Q: How can a small helical binder cover a surface where greasy side chains lie among charged ones? The target is the beta subunit of a ring-hydroxylating dioxygenase from Polyangium.

Target sequence: MNPETLRGYALRAAVEDVLYDYAAALDEGALERWPFFFTAGALYEVVSRENEERGLPLALVRCEGRGMMIDRATALKEVLFYSPRTYRHFISNVRPVWRSEERIEAVSNFVLLQTLVERETTVLVAGQYRDTLVVEDGKLLFGGKRCIYDTTMIPNTVVYPL

Starting binder: SRERLEELKAEYDRIKEKIREEFPDEESQMQADFYENLAKLTDFDDEEEILYLVFNLVFLYYRLKR

Co-folded model of the target and the binder:
């Protein structure tokens, strides 16, 4: 057994715990917690696979800094009071790697399901996370999260954090 | 439901008026004008379309307040 392999499994477990806590908070509707999974200066983006592959700077959603994420979360909580629904994140295939002493990059798959009141559950988004995580005060936080969606249709009404 | 749709329509009117009252400067009013123009293209009988419109106005409000 390779000692580096043991470190690799421990790293994946730690990153999975962050991603699962993130998903659980969002699925519970605890939107006030969402910005605090991120560093103060973090970048959150939702981009199409096509734009990502072409290196185009267009994003469906872009939040620069925790402040913008706080404002978005506050607005969402208010509006979803009038149109409640259920969201369910599934995250899998988590592959992290240390890039430096303090920085992890991780790729994972995600699916977000939506269930409207008394309606069928539908697939809202399927895609890939490309995440930068950093150690801050003994915790892993997102320094960056890129949510890359697969759909060829631009879902202009997708407002919930991926 | 019809009830949720009417609540969202009321929230649209409320937040629009709130932005115009609290942020009377020209630049803020121009941003509100953009969403009022978007509202003309919005199907107010489609819960998801009106939800998107209302969300963007509420988000604008908090961005202006910050």
């Amino acid at each position: 057994m390779n000692p580096e392999t043991l470190r690799g499994y421990a790293l994946r477990a730690a990153v999975e715990d962050v991603l699962y806590d993130y998903a659980a908070a969002l699925d519970e509707g605890a939107l006030e917690r969402w910005p605090f999974f991120f560093t103060a200066g973090a970048l959150y983006e939702v981009v199409s696979r096509e734009n990502e592959e072409r290196g185009l700077p267009l994003a469906l959603v872009r939040c620069e800094g925790r402040g913008m994420m706080i404002d978005r979360a506050t607005a969402l909580k208010e509006v979803l009071f009038y149109s409640p629904r259920t969201y369910r994140h599934f995250i899998s295939n988590v592959r992290p790697v240390w890039r430096s002493e303090e920085r992890i990059e991780a790729v994972s798959n995600f699916v977000l399901l939506q269930t409207l009141v008394e309606r069928e559950t539908t697939v809202l988004v399927a895609g890939q996370y490309r995440d930068t995580l950093v150690v801050e005060d003994g915790k892993l936080l997102f320094g960056g999260k890129r949510c890359i969606y697969d759909t060829t249709m631009i879902p202009n009404t997708v407002v919930y954090p991926l | 439901s019809r009830e949720r749709l009417e609540e969202l329509k009321a929230e649209y009117d409320r937040i629009k008026e709130k932005i115009r009252e609290e942020f009377p400067d020209e630049e803020s009013q121009m941003q509100a004008d953009f969403y009022e123009n978007l509202a003309k293209l919005t199907d107010f009988d489609d819960e998801e379309e009106i939800l998107y419109l209302v969300f963007n106005l509420v988000f604008l409000y908090y961005r202006l307040k910050r």

A: It has to bury nonpolar groups without stranding charges. The binder's third helix lies across target A75, L76, V79 and L80, with target D71, R72, E78 and R85 nearby, while its first helix meets target Y82. All structures here are computed, and the effect of each replacement is inferred from prediction rather than measured.

Q: What does R4L/E11P, in the first helix, do?

A: Predicted affinity falls. Binder R4 rests on target P84 and E11 hydrogen-bonds to target Y82, but neither new residue keeps a steady contact, and the binder shifts toward target L58 and L60. Proline may disrupt the helix, though its effect cannot be separated from leucine's.

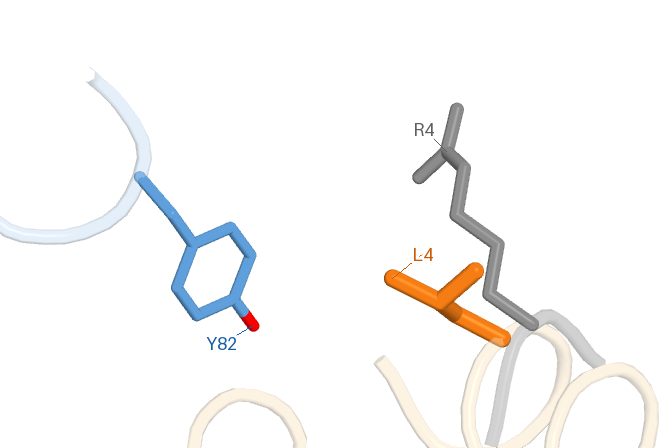
R4L near target Y82, with the old binder laid onto the new pose, the old side chain gray, the new one orange and target residues blue. These views use one predicted model apiece and draw its polar contacts as dashes; the text follows the consensus of the predictions, so the two can differ.

Q: And R4N alone?

A: It is predicted to bind better and becomes the parent sequence. Where arginine lies against target P84, asparagine only grazes Y82, S83 and P84. No new bond accounts for the gain.

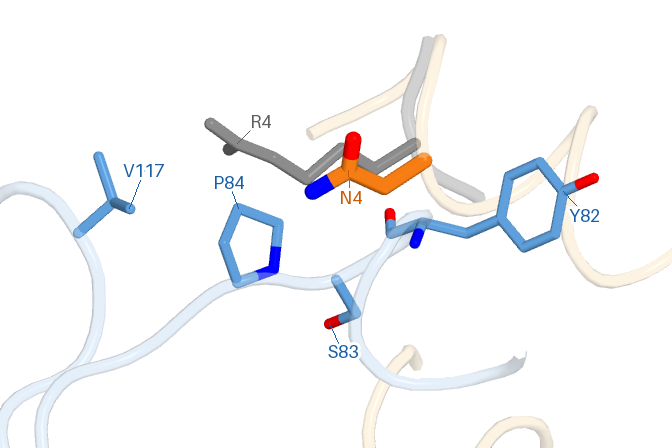
R4N with target Y82, S83, P84 and V117.

Q: What about L51F, in the third helix?

A: The predicted effect is negative. Leucine sits on target V79 and L80, and phenylalanine additionally reaches S83, R85 and V159. Touching more need not mean fitting better, and the ring may crowd this spot.

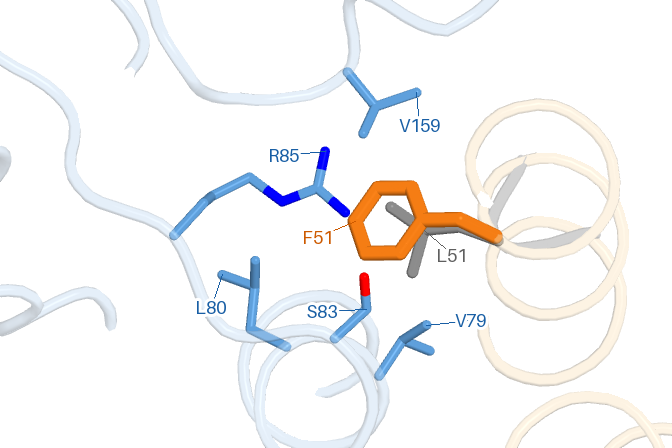
L51F with target V79, L80, S83, R85 and V159.

Q: How does E7F/E11R/E47H fare?

A: Predicted affinity is lower. Binder F7 still leans on target Y82, R11 turns a like-charge encounter with target E78 into a salt bridge, and H47 keeps the hydrogen bond to target S83 while adding one to the Y82 backbone. These changes look favorable, so the contacts leave the result unexplained.

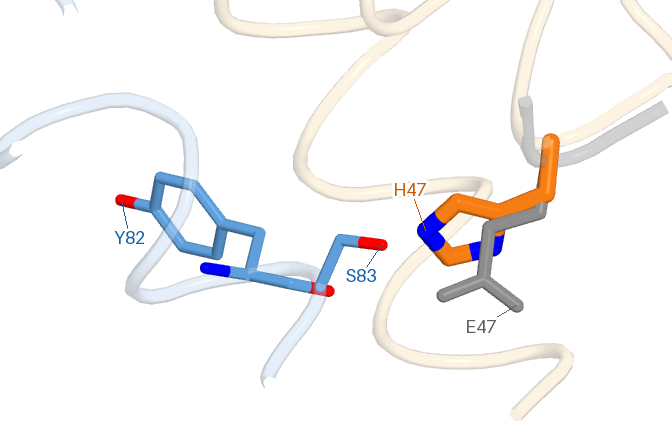
E47H with target Y82 and S83.

Q: And E7R/E47F/F55V?

A: This variant is predicted to bind worse. Binder R7 stays against target Y82, but F47 cannot hydrogen-bond to target S83. Binder F55 spans target R72, A75, L76, V79 and V159, whereas the smaller valine misses R72 and A75. Either loss could contribute.

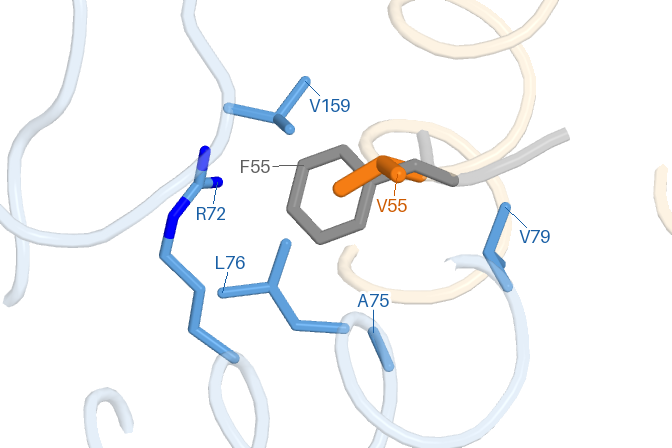
F55V with target R72, A75, L76, V79 and V159.

Q: What happens with N4V/R63K?

A: The pair is predicted to be harmful. Valine, like asparagine, only brushes the target around Y82. Binder R63 rests on target M68, while lysine merely skims D71, and binder L51 loses target L80. Looser packing may be responsible, but neither replacement is isolated.

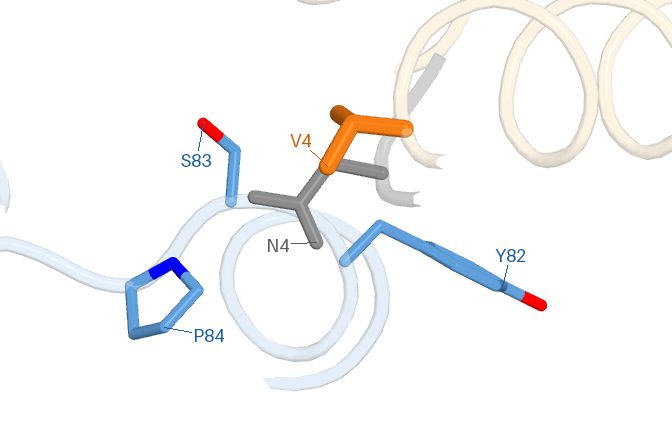
N4V with target Y82, S83 and P84.

Q: What about E11D/E47Q/E48D?

A: Predicted affinity falls sharply. Binder D11 and Q47 both hydrogen-bond to target Y82, and Q47 still bonds to S83. Binder D48 keeps the salt bridge to target R85 but lacks glutamate's packing on L116 and T157, and binder L51 and V58 lose target L80 and V79, respectively. The polar bonds apparently do not make up for lost packing.

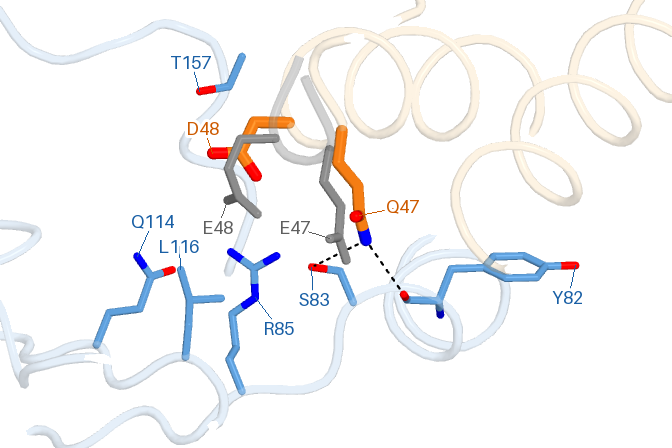
E48D and E47Q with target Y82, S83, R85, Q114, L116 and T157.

Q: And E47K/E48R/R66Q?

A: Predicted affinity is far lower. The binder adopts a different pose, in which K47 and R48 have no steady partners. Binder R66, at the chain's end, pairs with target D71 and bonds to the G67 backbone, but glutamine lands by M153 and I154 instead. Placing positive charges near target R85 while removing the D71 salt bridge plausibly undermines both ends of the helix.

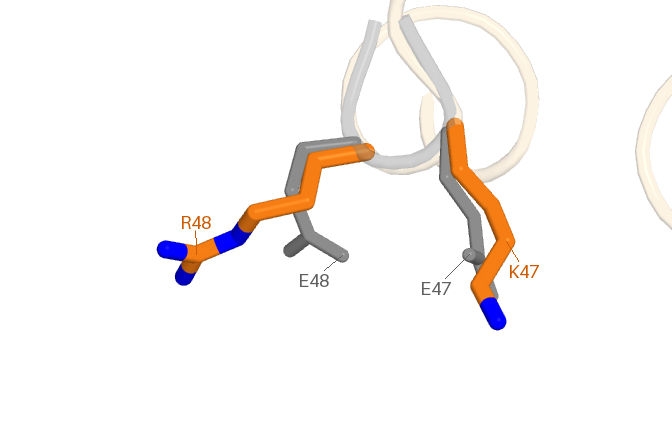
E48R and E47K, with the old binder laid onto the new pose and no target residue close enough to draw.

Q: What does E47M/F55W/R66K give?

A: It is predicted to bind much worse. The model cannot place the binder reliably, so there are no new contacts to interpret. Methionine gives up the acid that bonds to target S83, tryptophan is bulkier than the ring lying on target L76 and V79, and lysine lacks arginine's forked tip. Any of these might matter.

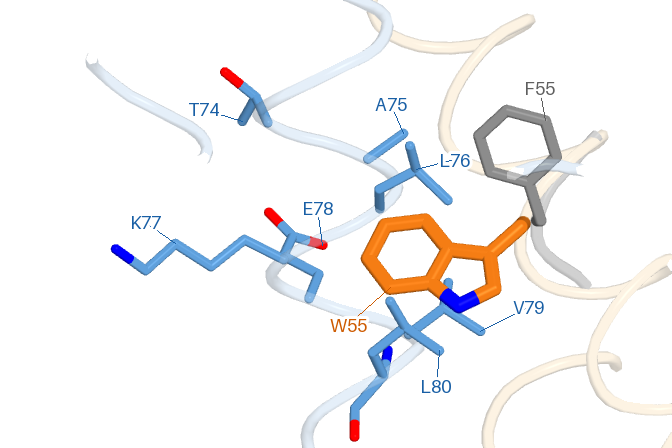
F55W, with the variant laid onto the earlier pose beside target T74, A75, L76, K77, E78, V79 and L80.

Q: How about E47D/L51S?

A: The predicted effect is negative. Binder D47 loses target S83, and S51 leaves target V79 and L80 for Y82 as the binder slides toward target P57 and L58. Serine is probably too small and polar to cover leucine's greasy patch, though the shortened acid may share the blame.

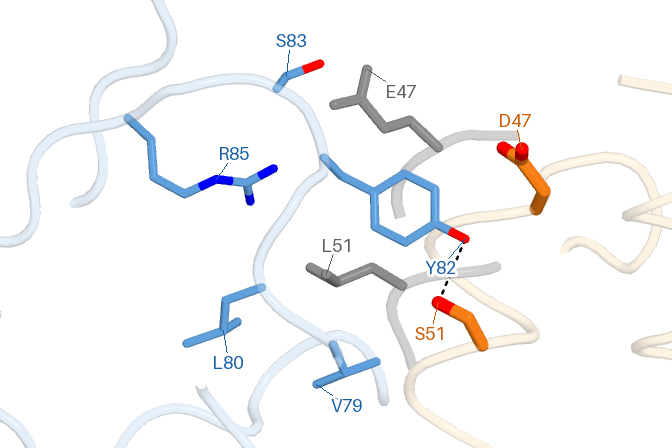
L51S and E47D with target V79, L80, Y82, S83 and R85.

Q: And E47D/F59L?

A: Predicted affinity falls. Aspartate again misses target S83, suggesting that glutamate's extra reach is useful. Binder L59 retains phenylalanine's contacts with target D71 and R72 but trades M68 for A75. Binder L51 also loses target L80, and binder V54 loses target V79.

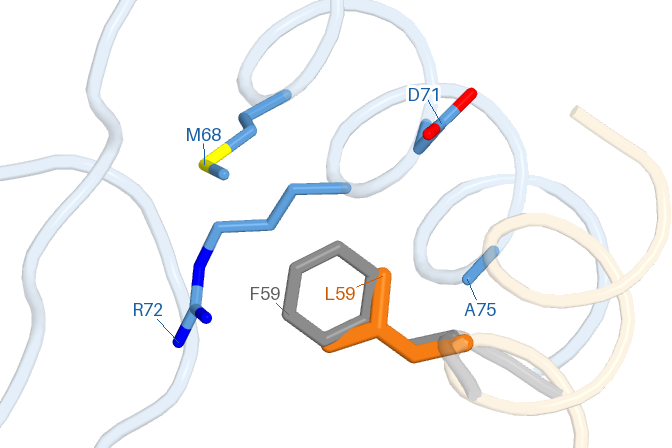
F59L with target M68, D71, R72 and A75.

Q: What about E7G/F44W, in the first helix and a loop?

A: Predicted affinity rises, and both replacements enter the parent sequence. Glutamate lies against target Y82, which glycine hardly reaches, and binder position 44 has no steady target contact before or after. The contacts do not explain the gain or show which replacement supplies it.

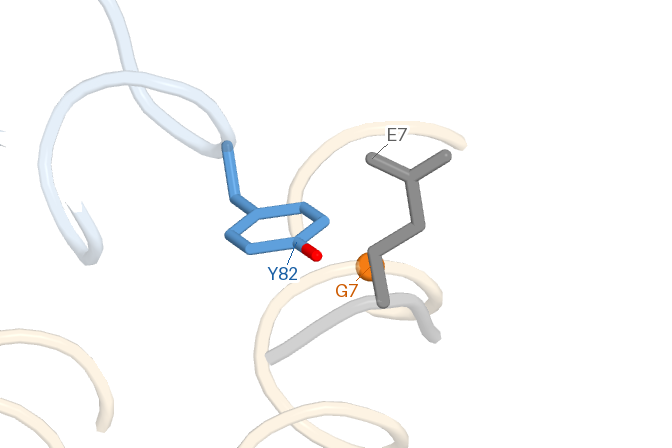
E7G with target Y82.

Q: What follows from E48D/F55Y?

A: The predicted effect is strongly negative. Binder D48 still pairs with target R85 and now touches T157, while Y55 keeps phenylalanine's contacts and adds a hydrogen bond to target R72. Elsewhere, binder R14 loses a salt bridge to target E78, and binder F59 loses target M68. The shorter acid or the added hydroxyl may strain the fit, but these small changes hardly explain so large a drop.

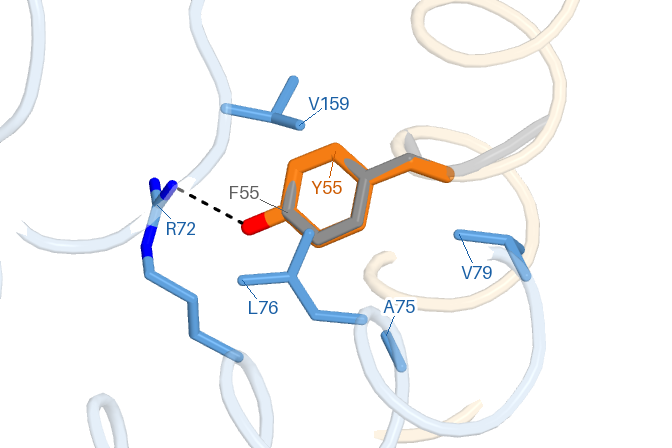
F55Y with target R72, A75, L76, V79 and V159.

Q: And N4D/E47D/F55W?

A: Predicted affinity is much lower. Neither aspartate holds a steady contact, and binder W55 keeps only target A75 and V79, losing R72, L76 and V159. The pose shifts, with binder L8 and E11 leaving target Y82. Both variants with W55 lose the parent's pose, hinting that it is too large, although both also replace binder E47.

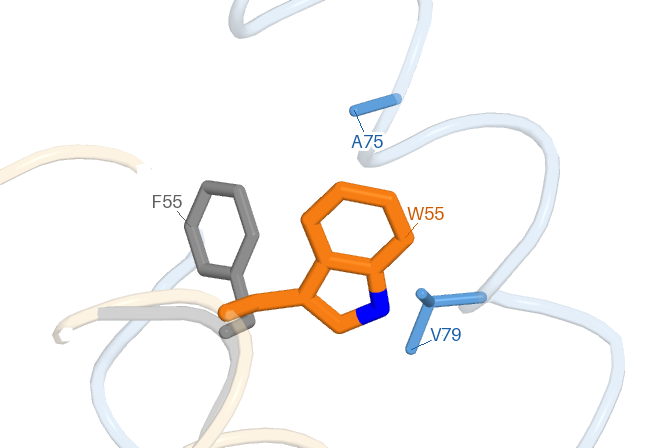
F55W with target A75 and V79, the old binder laid onto the new pose.

Q: What does L8I do in the first helix?

A: It is predicted to be harmful. Both isomers rest on target Y82, so the contacts offer no explanation. Isoleucine branches closer to the backbone, which may suit the helix or the tyrosine ring less well.

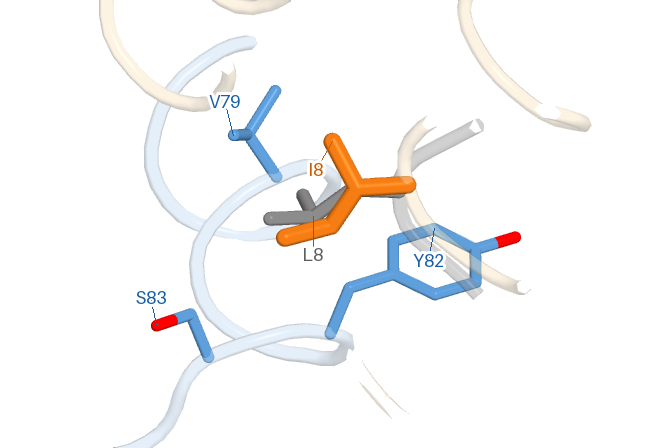
L8I with target V79, Y82 and S83.

Q: And E11L/I50V/V58A?

A: This variant is predicted to bind better and becomes the parent sequence. Binder E11 holds a negative charge near target E78, whereas leucine packs against E78, V79 and Y82. Binder A58 keeps target A75 but gives up V79, and position 50 has no steady target contact either way. Binder R14 exchanges its salt bridge to target E78 for a hydrogen bond to Y82. Swapping repulsion for nonpolar packing is a plausible benefit, but E11L is never tested alone.

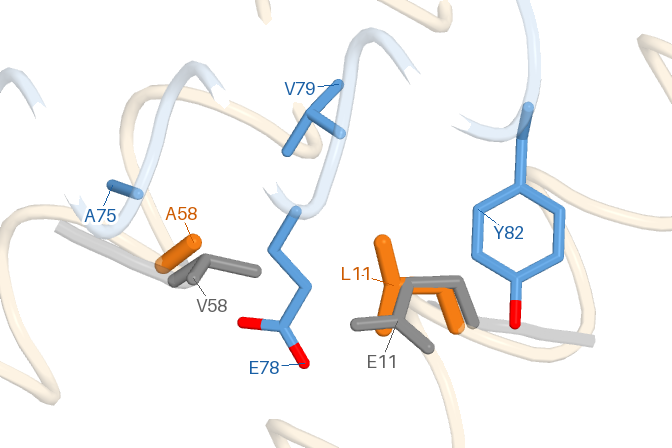
E11L and V58A with target A75, E78, V79 and Y82.

Q: Which design comes out best overall?

A: The one carrying R4N/E7G/E11L/F44W/I50V/V58A. Its predicted affinity is far higher than that of the start, and its interface is modelled with confidence.

Final binder: SRENLEGLKALYDRIKEKIREEFPDEESQMQADFYENLAKLTDWDDEEEVLYLVFNLAFLYYRLKR

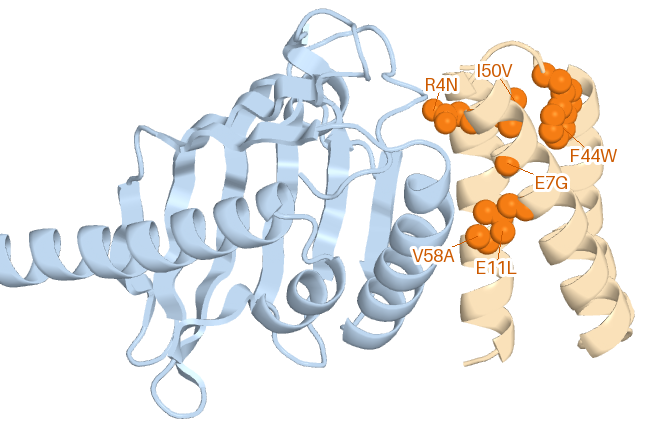
The whole final complex, with the target pale blue, the binder pale orange and side chains that differ from the start as orange spheres.

Q: What does this target want from a binder?

A: The predictions favor a well-fitted nonpolar center on the third helix: binder L51 on target V79 and L80, F55 across target A75, L76, V79 and V159, and F59 against target D71 and R72. Binder Y52 extends the contact to target N156 and V159, though it is never varied.

Polar side chains with enough reach frame that center. Binder E47 bonds to target S83 and E48 to R85 at one end, while binder Y62 bonds to target E78 and R66 to D71 at the other. On the first helix, the favored arrangement surrounds target Y82 with binder N4, L8, L11 and R14.

The predictions argue against a ring at binder position 51 and isoleucine at 8. They also disfavor variants that alter F55, shorten or reverse the acids at 47 and 48, or put proline in the first helix, although those changes only occur alongside others. Extra hydrogen bonds and salt bridges do not by themselves ensure higher predicted affinity.